# Mutating a minibinder against an ANTAR domain-containing protein

The target was an ANTAR domain-containing protein from Brevibacillus.

Target sequence: MRSDRIQIIIQQTKEKVSAKALEDHEAVVGIMAMAKNFMLNEESVRHIIHEVLDGDKERMAKALTVASHLIDESLIQKIISDVK

Starting binder sequence: MEKIKVTEEILKQARKFFKEFLKDILKARSERYPKYAKLLNEEKIEKIVDEFMKDFKKLVGGKELTKEELLKKFFDLQGKRLDSIIEKVESAQ

Here is the predicted structure of the unmutated complex.
């Protein structure tokens, strides 16, 4: 059940990023909004971001840094520190 | 898997989730692309959300669906509405 929800979010968000309908940081913003809506835990959010951005640490760090200026979520800062 | 009835409570939750997602995405996009800022108007947001809910009710209203089916339909429509918004803004010049 939770796994199904997480995989759907990954697939849908990654499709938008791959099609360039969302920029990387916009995907992070969208993931955070969906995480709040569906009350996803920290581990799930990290997993979704990692899968959407292909585990590319440089992409992740860049997207998270930009997103941190757009939304006030302490989780973003925590994830940034772990990526580096 | 167990089917659930699509209730008014489920529809109310879907409206809230889409509205929150839409506002966050448009705000983020408007920072780089100012032409999207015009959509942050409350009346325009409500119109877009109403259109989403009209389509979502057609897909799921009065039906019994598994939770997985319901979530997939919600996310598929959310993505389609985002595509539609982008196309409309980009084609308007």
């Amino acid at each position: 059940m939770r796994s199904d929800r997480i995989q759907i979010i990954i697939q849908q968000t990654k499709e938008k990023v791959s099609a360039k309908a969302l920029e990387d940081h916009e995907a992070v913003v969208g993931i955070m909004a969906m995480a709040k809506n569906f009350m996803l835990n920290e581990e799930s959010v990290r997993h979704i971001i990692h899968e959407v951005l292909d585990g590319d640490k440089e992409r992740m760090a860049k997207a998270l840094t930009v997103a941190s200026h757009l939304i006030d979520e302490s989780l973003i800062q925590k994830i940034i520190s772990d990526v580096k | 898997m167990e089917k659930i009835k699509v209730t008014e409570e489920i529809l109310k939750q879907a409206r809230k989730f889409f509205k929150e997602f839409l506002k966050d995405i448009l705000k983020a996009r408007s920072e780089r692309y100012p032409k999207y800022a015009k959509l942050l108007n409350e009346e325009k947001i409500e119109k877009i959300v109403d259109e989403f809910m009209k389509d979502f009710k057609k897909l799921v209203g009065g039906k019994e669906l598994t939770k997985e089916e319901l979530l997939k339909k919600f996310f598929d429509l959310q993505g389609k509405r985002l595509d539609s918004i982008i196309e409309k803004v980009e084609s308007a010049q």

All structures and outcomes here came from computational prediction, and none was measured in an experiment.

## Mutant 1: F75K/K80R

Predicted affinity decreased sharply with F75K/K80R. In the starting design, which served as the first template, F75 on helix 4 lay against a hydrophobic patch formed by the target's I8, I9, M34 and F38. Binder K80 had no consistent contact. The mutant could not be placed on the target with confidence. Burying a charged lysine among nonpolar side chains is costly, so F75K was the likelier cause, although the two mutations were not separated.

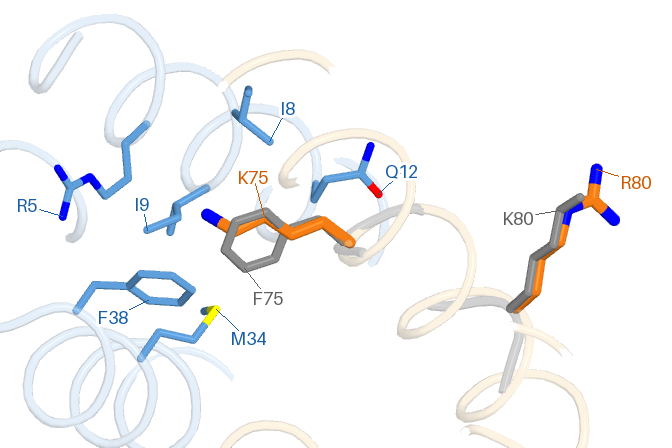
F75K/K80R laid onto the template's pose near target I8, I9, M34 and F38, with old side chains gray, new ones orange and target residues blue. The close-ups each come from a single predicted structure, whose polar contacts are dashed; the text goes by what most predictions agree on, which may be fewer bonds.

## Mutant 2: R32K/D83K

R32K/D83K was predicted to diminish binding greatly. Both original residues formed salt bridges: R32 on helix 1 with the target's E23, and D83 on helix 4 with the target's K16. The mutant had no reliable binding mode. Lysine at 32 kept the positive charge but lacked arginine's broad guanidinium group, while lysine at 83 replaced an attraction with a potential repulsion. The charge reversal looked more disruptive, but either change could have contributed.

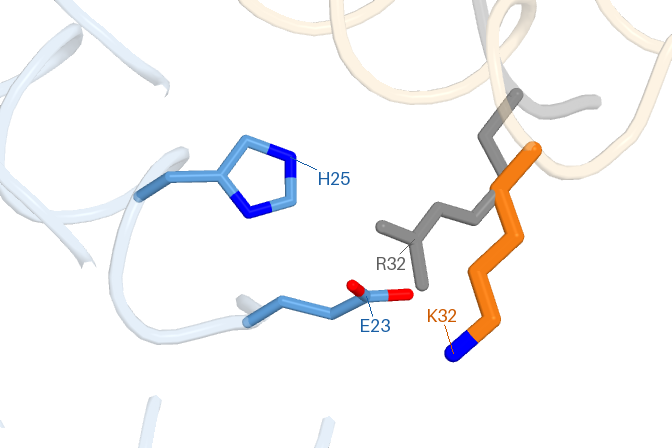
R32K with the target's E23 and H25.

## Mutant 3: F17M/D76N

With F17M/D76N, predicted affinity fell by a large margin. F17 on helix 1 had rested against the target's N37 and F38 and made a backbone hydrogen bond to N37. Methionine still reached both residues, but the hydrogen bond was gone. On helix 4, D76 had hydrogen-bonded to the target's Q12, which asparagine only grazed.

Binder K72 gained a contact with target I8, while binder I25 and Y33 lost their packing against target G30 and E23, respectively. Two seemingly conservative substitutions had apparently loosened the fit at several places.

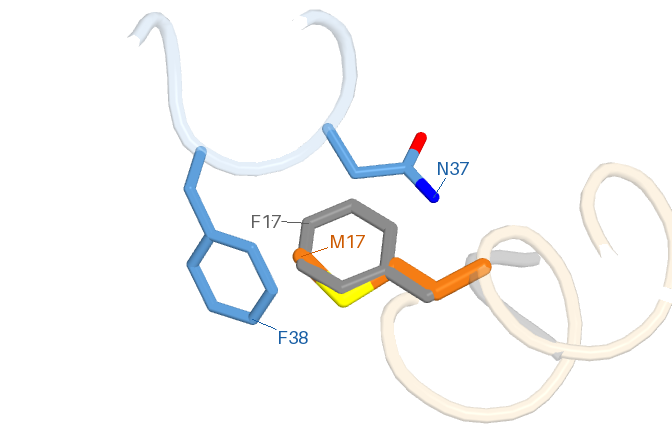
F17M beside the target's N37 and F38.

## Mutant 4: A28V/D83L

A steep decrease in predicted affinity followed A28V/D83L. A28 on helix 1 had touched the target's V29, and the larger valine also reached target E26 and L70. Leucine at 83 gave up the salt bridge with target K16 and leaned on target A21 instead.

Some packing appeared elsewhere, but binder F21 lost contact with target G30 and M34, and binder F17 lost its hydrogen bond to target N37. The valine may have wedged helix 1 out of position, or the missing salt bridge may have let the binder shift.

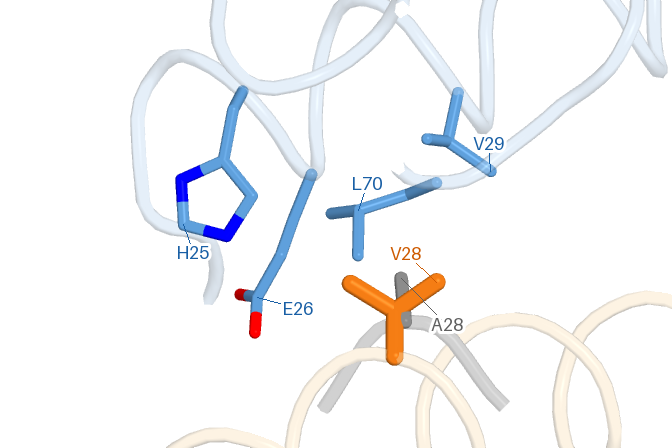
A28V among the target's H25, E26, V29 and L70.

## Mutant 5: E20L/D76R

E20L/D76R was predicted to diminish binding severely. E20 on helix 1 had only brushed the target's N37, whereas D76 had the hydrogen bond to target Q12. No dependable complex emerged for the mutant. It removed two acidic side chains and added a long basic one not far from the target's K16, so both charge and fit could have suffered. Position 76 had now changed in two unfavorable mutants, though never alone.

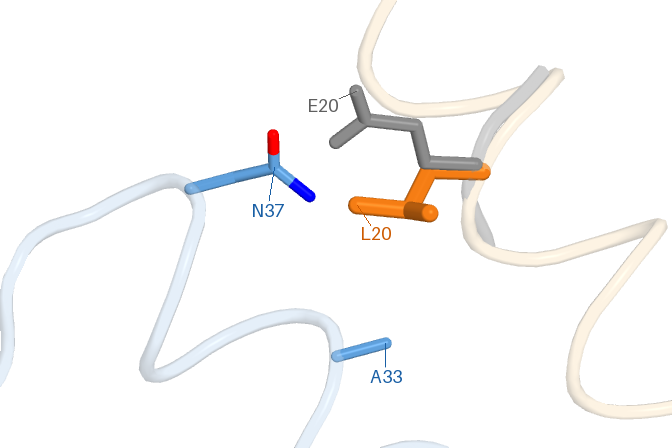
E20L near the target's A33 and N37.

## Mutant 6: E20D/A37K

Predicted affinity increased with E20D/A37K. Aspartate at 20 kept the negative charge on a shorter side chain and, like glutamate, made only glancing contact with the target's N37. Binder position 37, on helix 2, had no lasting contact as either alanine or lysine. The contacts therefore did not explain the gain, and neither mutation could be credited separately. Both were carried forward in the new template.

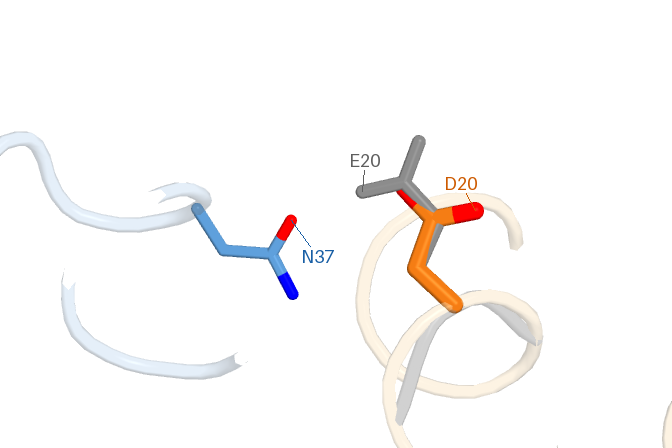
E20D next to the target's N37.

## Mutant 7: D20L

On its own, D20L was predicted to diminish binding. The template's aspartate had sat at the edge of the interface, just within reach of the target's N37. Leucine made a new contact with the target's K36, but a nonpolar group was probably a poorer neighbor for asparagine and lysine than an acid had been. An added contact did not necessarily make a better interface, and D20 stayed.

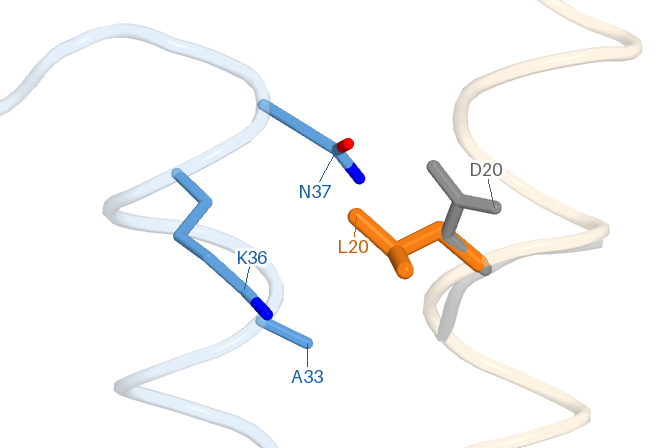
D20L with the target's A33, K36 and N37.

## Mutant 8: A28I

A28I brought a large decrease in predicted affinity. Alanine had fitted against the target's V29, but with isoleucine the binder's position became uncertain. This single mutation showed that extra bulk at 28 could be damaging without any other change. Together with the earlier valine mutant, it suggested that helix 1 approached the target too closely here to accommodate a β-branched side chain.

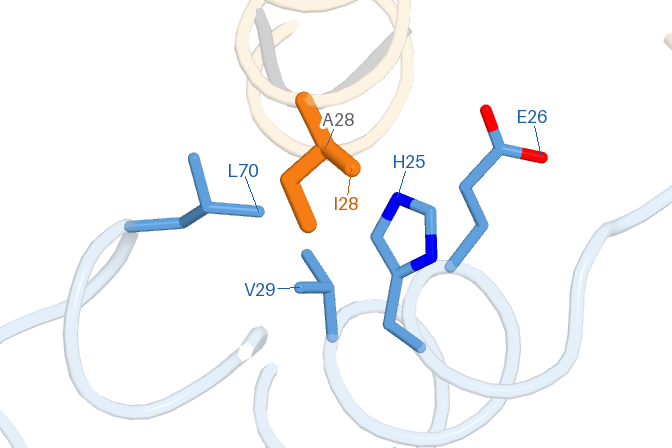
A28I laid onto the template's pose, with the target's H25, E26, V29 and L70.

## Mutant 9: F75I/I86V

Predicted affinity was essentially unchanged by F75I/I86V. Isoleucine at 75 kept the contacts with target I8 and F38, lost those with I9 and M34, and added one with Q12. Farther along helix 4, I86 had touched the target's A21, which the shorter valine no longer reached consistently. Binder I25 also lost contact with target G30.

Compared with the lysine mutant, this suggested that position 75 needed hydrophobic character more than an aromatic ring. Neither mutation was kept.

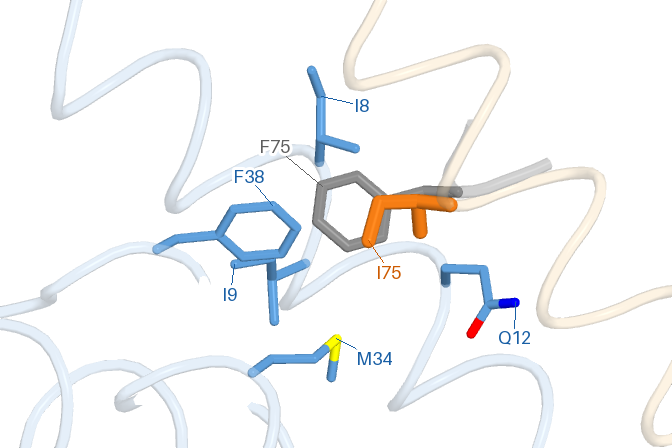
F75I against the target's I8, I9, Q12, M34 and F38.

## Mutant 10: Q78E

Q78E decreased predicted affinity. Q78 on helix 4 had lightly touched the target's M34, while glutamate instead formed a salt bridge with the target's K16.

The contacts of helix 1 changed as well. The binder's own K16 gained a hydrogen bond to target N37, and binder I25 and R32 picked up target E26 and H25, respectively. However, binder F17 lost its hydrogen bond to N37, F21 lost target M34, and D24 lost target A33. The new salt bridge apparently did not compensate for this altered seating, so the template kept glutamine.

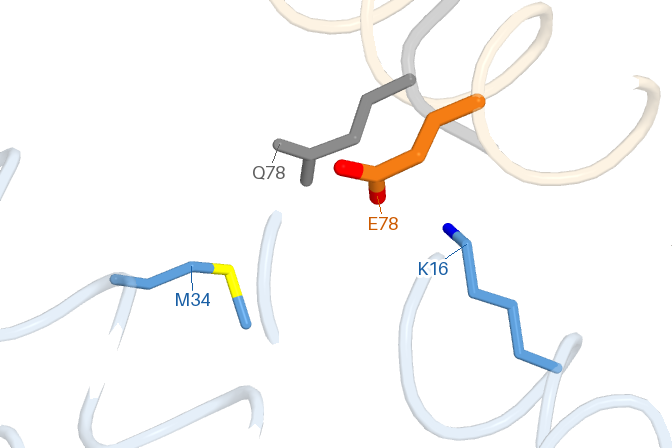
Q78E with the target's K16 and M34.

## Mutant 11: F17T/R29W

F17T/R29W was predicted to diminish binding drastically. F17 had engaged the target's N37 and F38, but threonine made no stable contact. R29 on helix 1 had formed a salt bridge with target E26 and a hydrogen bond to the backbone of target A21.

The mutant adopted a different pose, with W29 lying against target R5, I8 and I9 and hydrogen-bonding to the R5 backbone. Removing two anchors while adding a large aromatic group plausibly allowed this less favorable arrangement to take over.

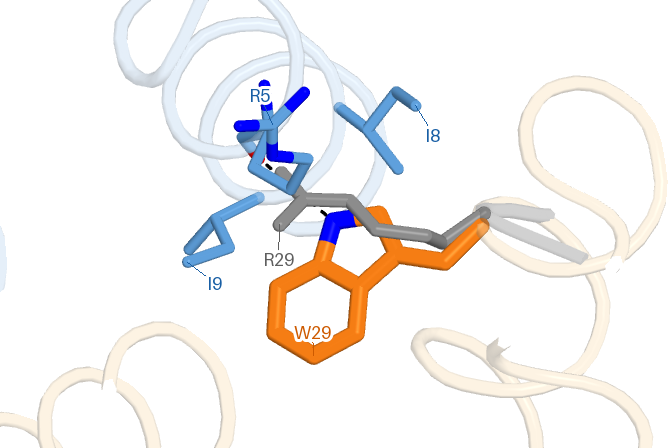
R29W with the target's R5, I8 and I9, with the old binder laid onto the new pose.

## Mutant 12: I25V/S91A

I25V/S91A was predicted to boost binding. I25 on helix 1 had pressed against the target's L22 and G30, whereas the smaller valine only skimmed L22, E26, V29 and G30. Position 91, near the end of helix 4, stayed clear of the target.

Binder K16 and D20 gained hydrogen bonds to target N37, while binder F17 lost its own and binder F74 lost contact with target F38. This exchange gave no clear explanation. Valine may have eased crowding, or alanine may have stabilized the helix. Both mutations entered the template.

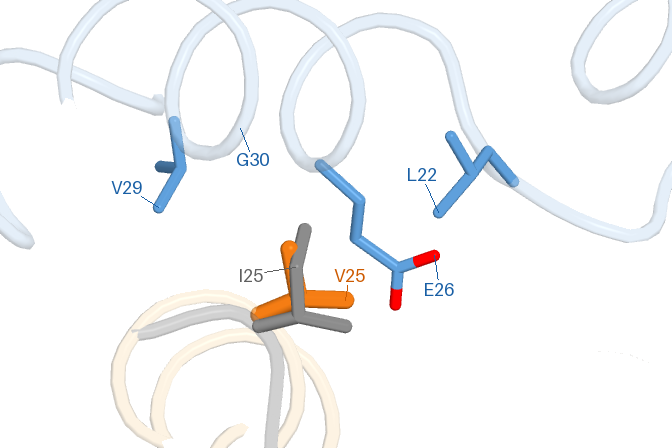
I25V facing the target's L22, E26, V29 and G30.

## Mutant 13: L71D

Predicted affinity increased with L71D. Leucine at this helix 4 position had touched the target's R5 and F38. Aspartate gave up that packing and formed a salt bridge with R5. Binder F74 regained contact with target F38, and binder F17 recovered its backbone hydrogen bond to target N37, while the bonds from binder K16 and D20 disappeared.

Position 71 bordered both the hydrophobic patch and an arginine. Matching the charge was evidently worth more here, perhaps because other binder residues still covered F38. This mutant became the template.

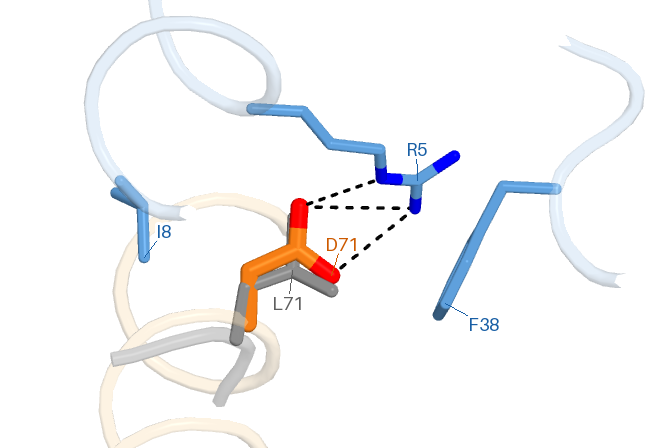
L71D with the target's R5, I8 and F38.

## Mutant 14: K72N/L82F

K72N/L82F left predicted affinity about where it was. Both positions lay on helix 4, and both kept their partners: asparagine at 72 touched the target's I8 as lysine had, and phenylalanine at 82 met the target's L22 as leucine had. These sites seemed to tolerate some variation in shape, but the pair offered no advantage and was not retained.

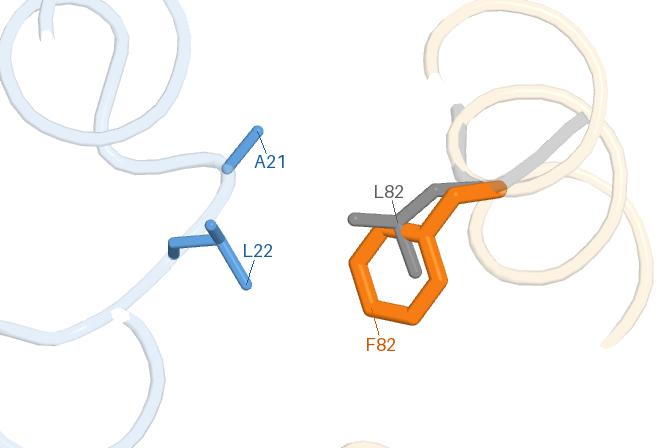
L82F beside the target's A21 and L22.

## Mutant 15: F21S

Predicted affinity plunged with F21S. The ring of F21, on helix 1, had covered the target's G30 and M34, and the serine mutant had no well-defined placement. Glycine lacks a side chain, so it leaves a shallow hollow on a helix that a large residue can fill. A small, polar serine probably left that surface uncovered.

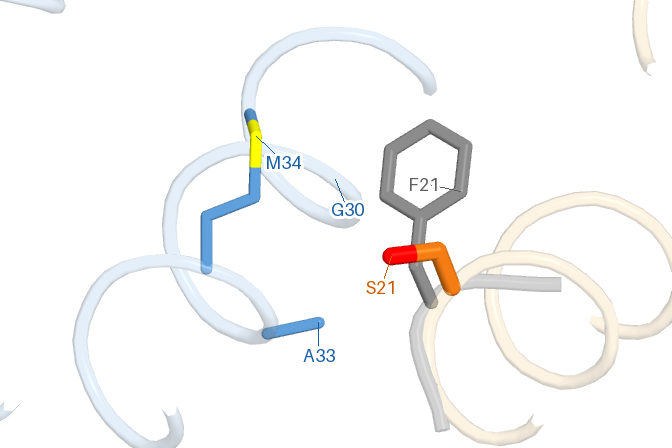
F21S laid onto the template's pose, with the target's G30, A33 and M34.

## Mutant 16: D20L/F21L

D20L/F21L was predicted to diminish binding strongly. D20 had made faint contact with the target's A33 and N37, and F21 had covered G30 and M34. The mutant's docking was too uncertain to assign new contacts. D20L alone had done less harm on an earlier template, which suggested that F21L added to the loss. Hydrophobicity alone may not have replaced the size and flat face of phenylalanine.

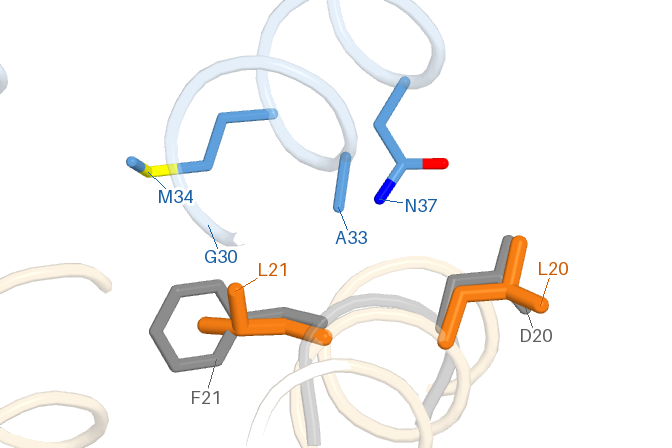
D20L/F21L laid onto the template's pose, with the target's G30, A33, M34 and N37.

## The resulting design

The best design was mutant 13, carrying E20D/I25V/A37K/L71D/S91A. Its predicted affinity was far higher than that of the starting design, and its interface was modelled with confidence.

Final binder sequence: MEKIKVTEEILKQARKFFKDFLKDVLKARSERYPKYKKLLNEEKIEKIVDEFMKDFKKLVGGKELTKEELDKKFFDLQGKRLDSIIEKVEAAQ

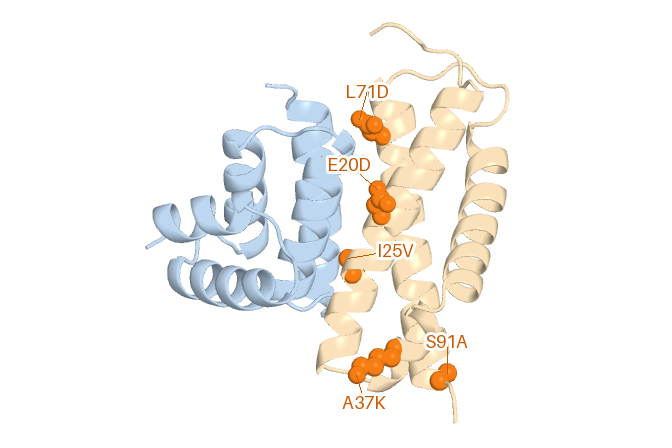
The whole final complex, with the target pale blue, the binder pale orange and the side chains that differ from the start as orange spheres.

## What the target wanted from a binder

The predictions favored a nonpolar center carried by binder helices 1 and 4. Position 21 did best with phenylalanine over target G30 and M34, and position 28 with a small alanine against target V29. Position 75 suited a hydrophobic side chain, phenylalanine or isoleucine, on the patch around target I8 and F38. Phenylalanine at 17, beside target N37 and F38, also appeared important, although it was only changed in pairs.

Around that center, the predictions favored complementary charges. The clearest case was aspartate at binder position 71 facing target R5. The best design also kept D83 against target K16, R29 against target E26 and R32 against target E23, and an acid at 20 was preferred to leucine. Mutants that replaced binder D76 or D83 fared poorly, though always alongside another mutation.

The changes to avoid were bulk at 28, a smaller residue at 21 and, probably, a positive charge at 75 or 83. The predictions also disfavored a new contact, even the salt bridge from E78, when it came with poorer seating of helix 1.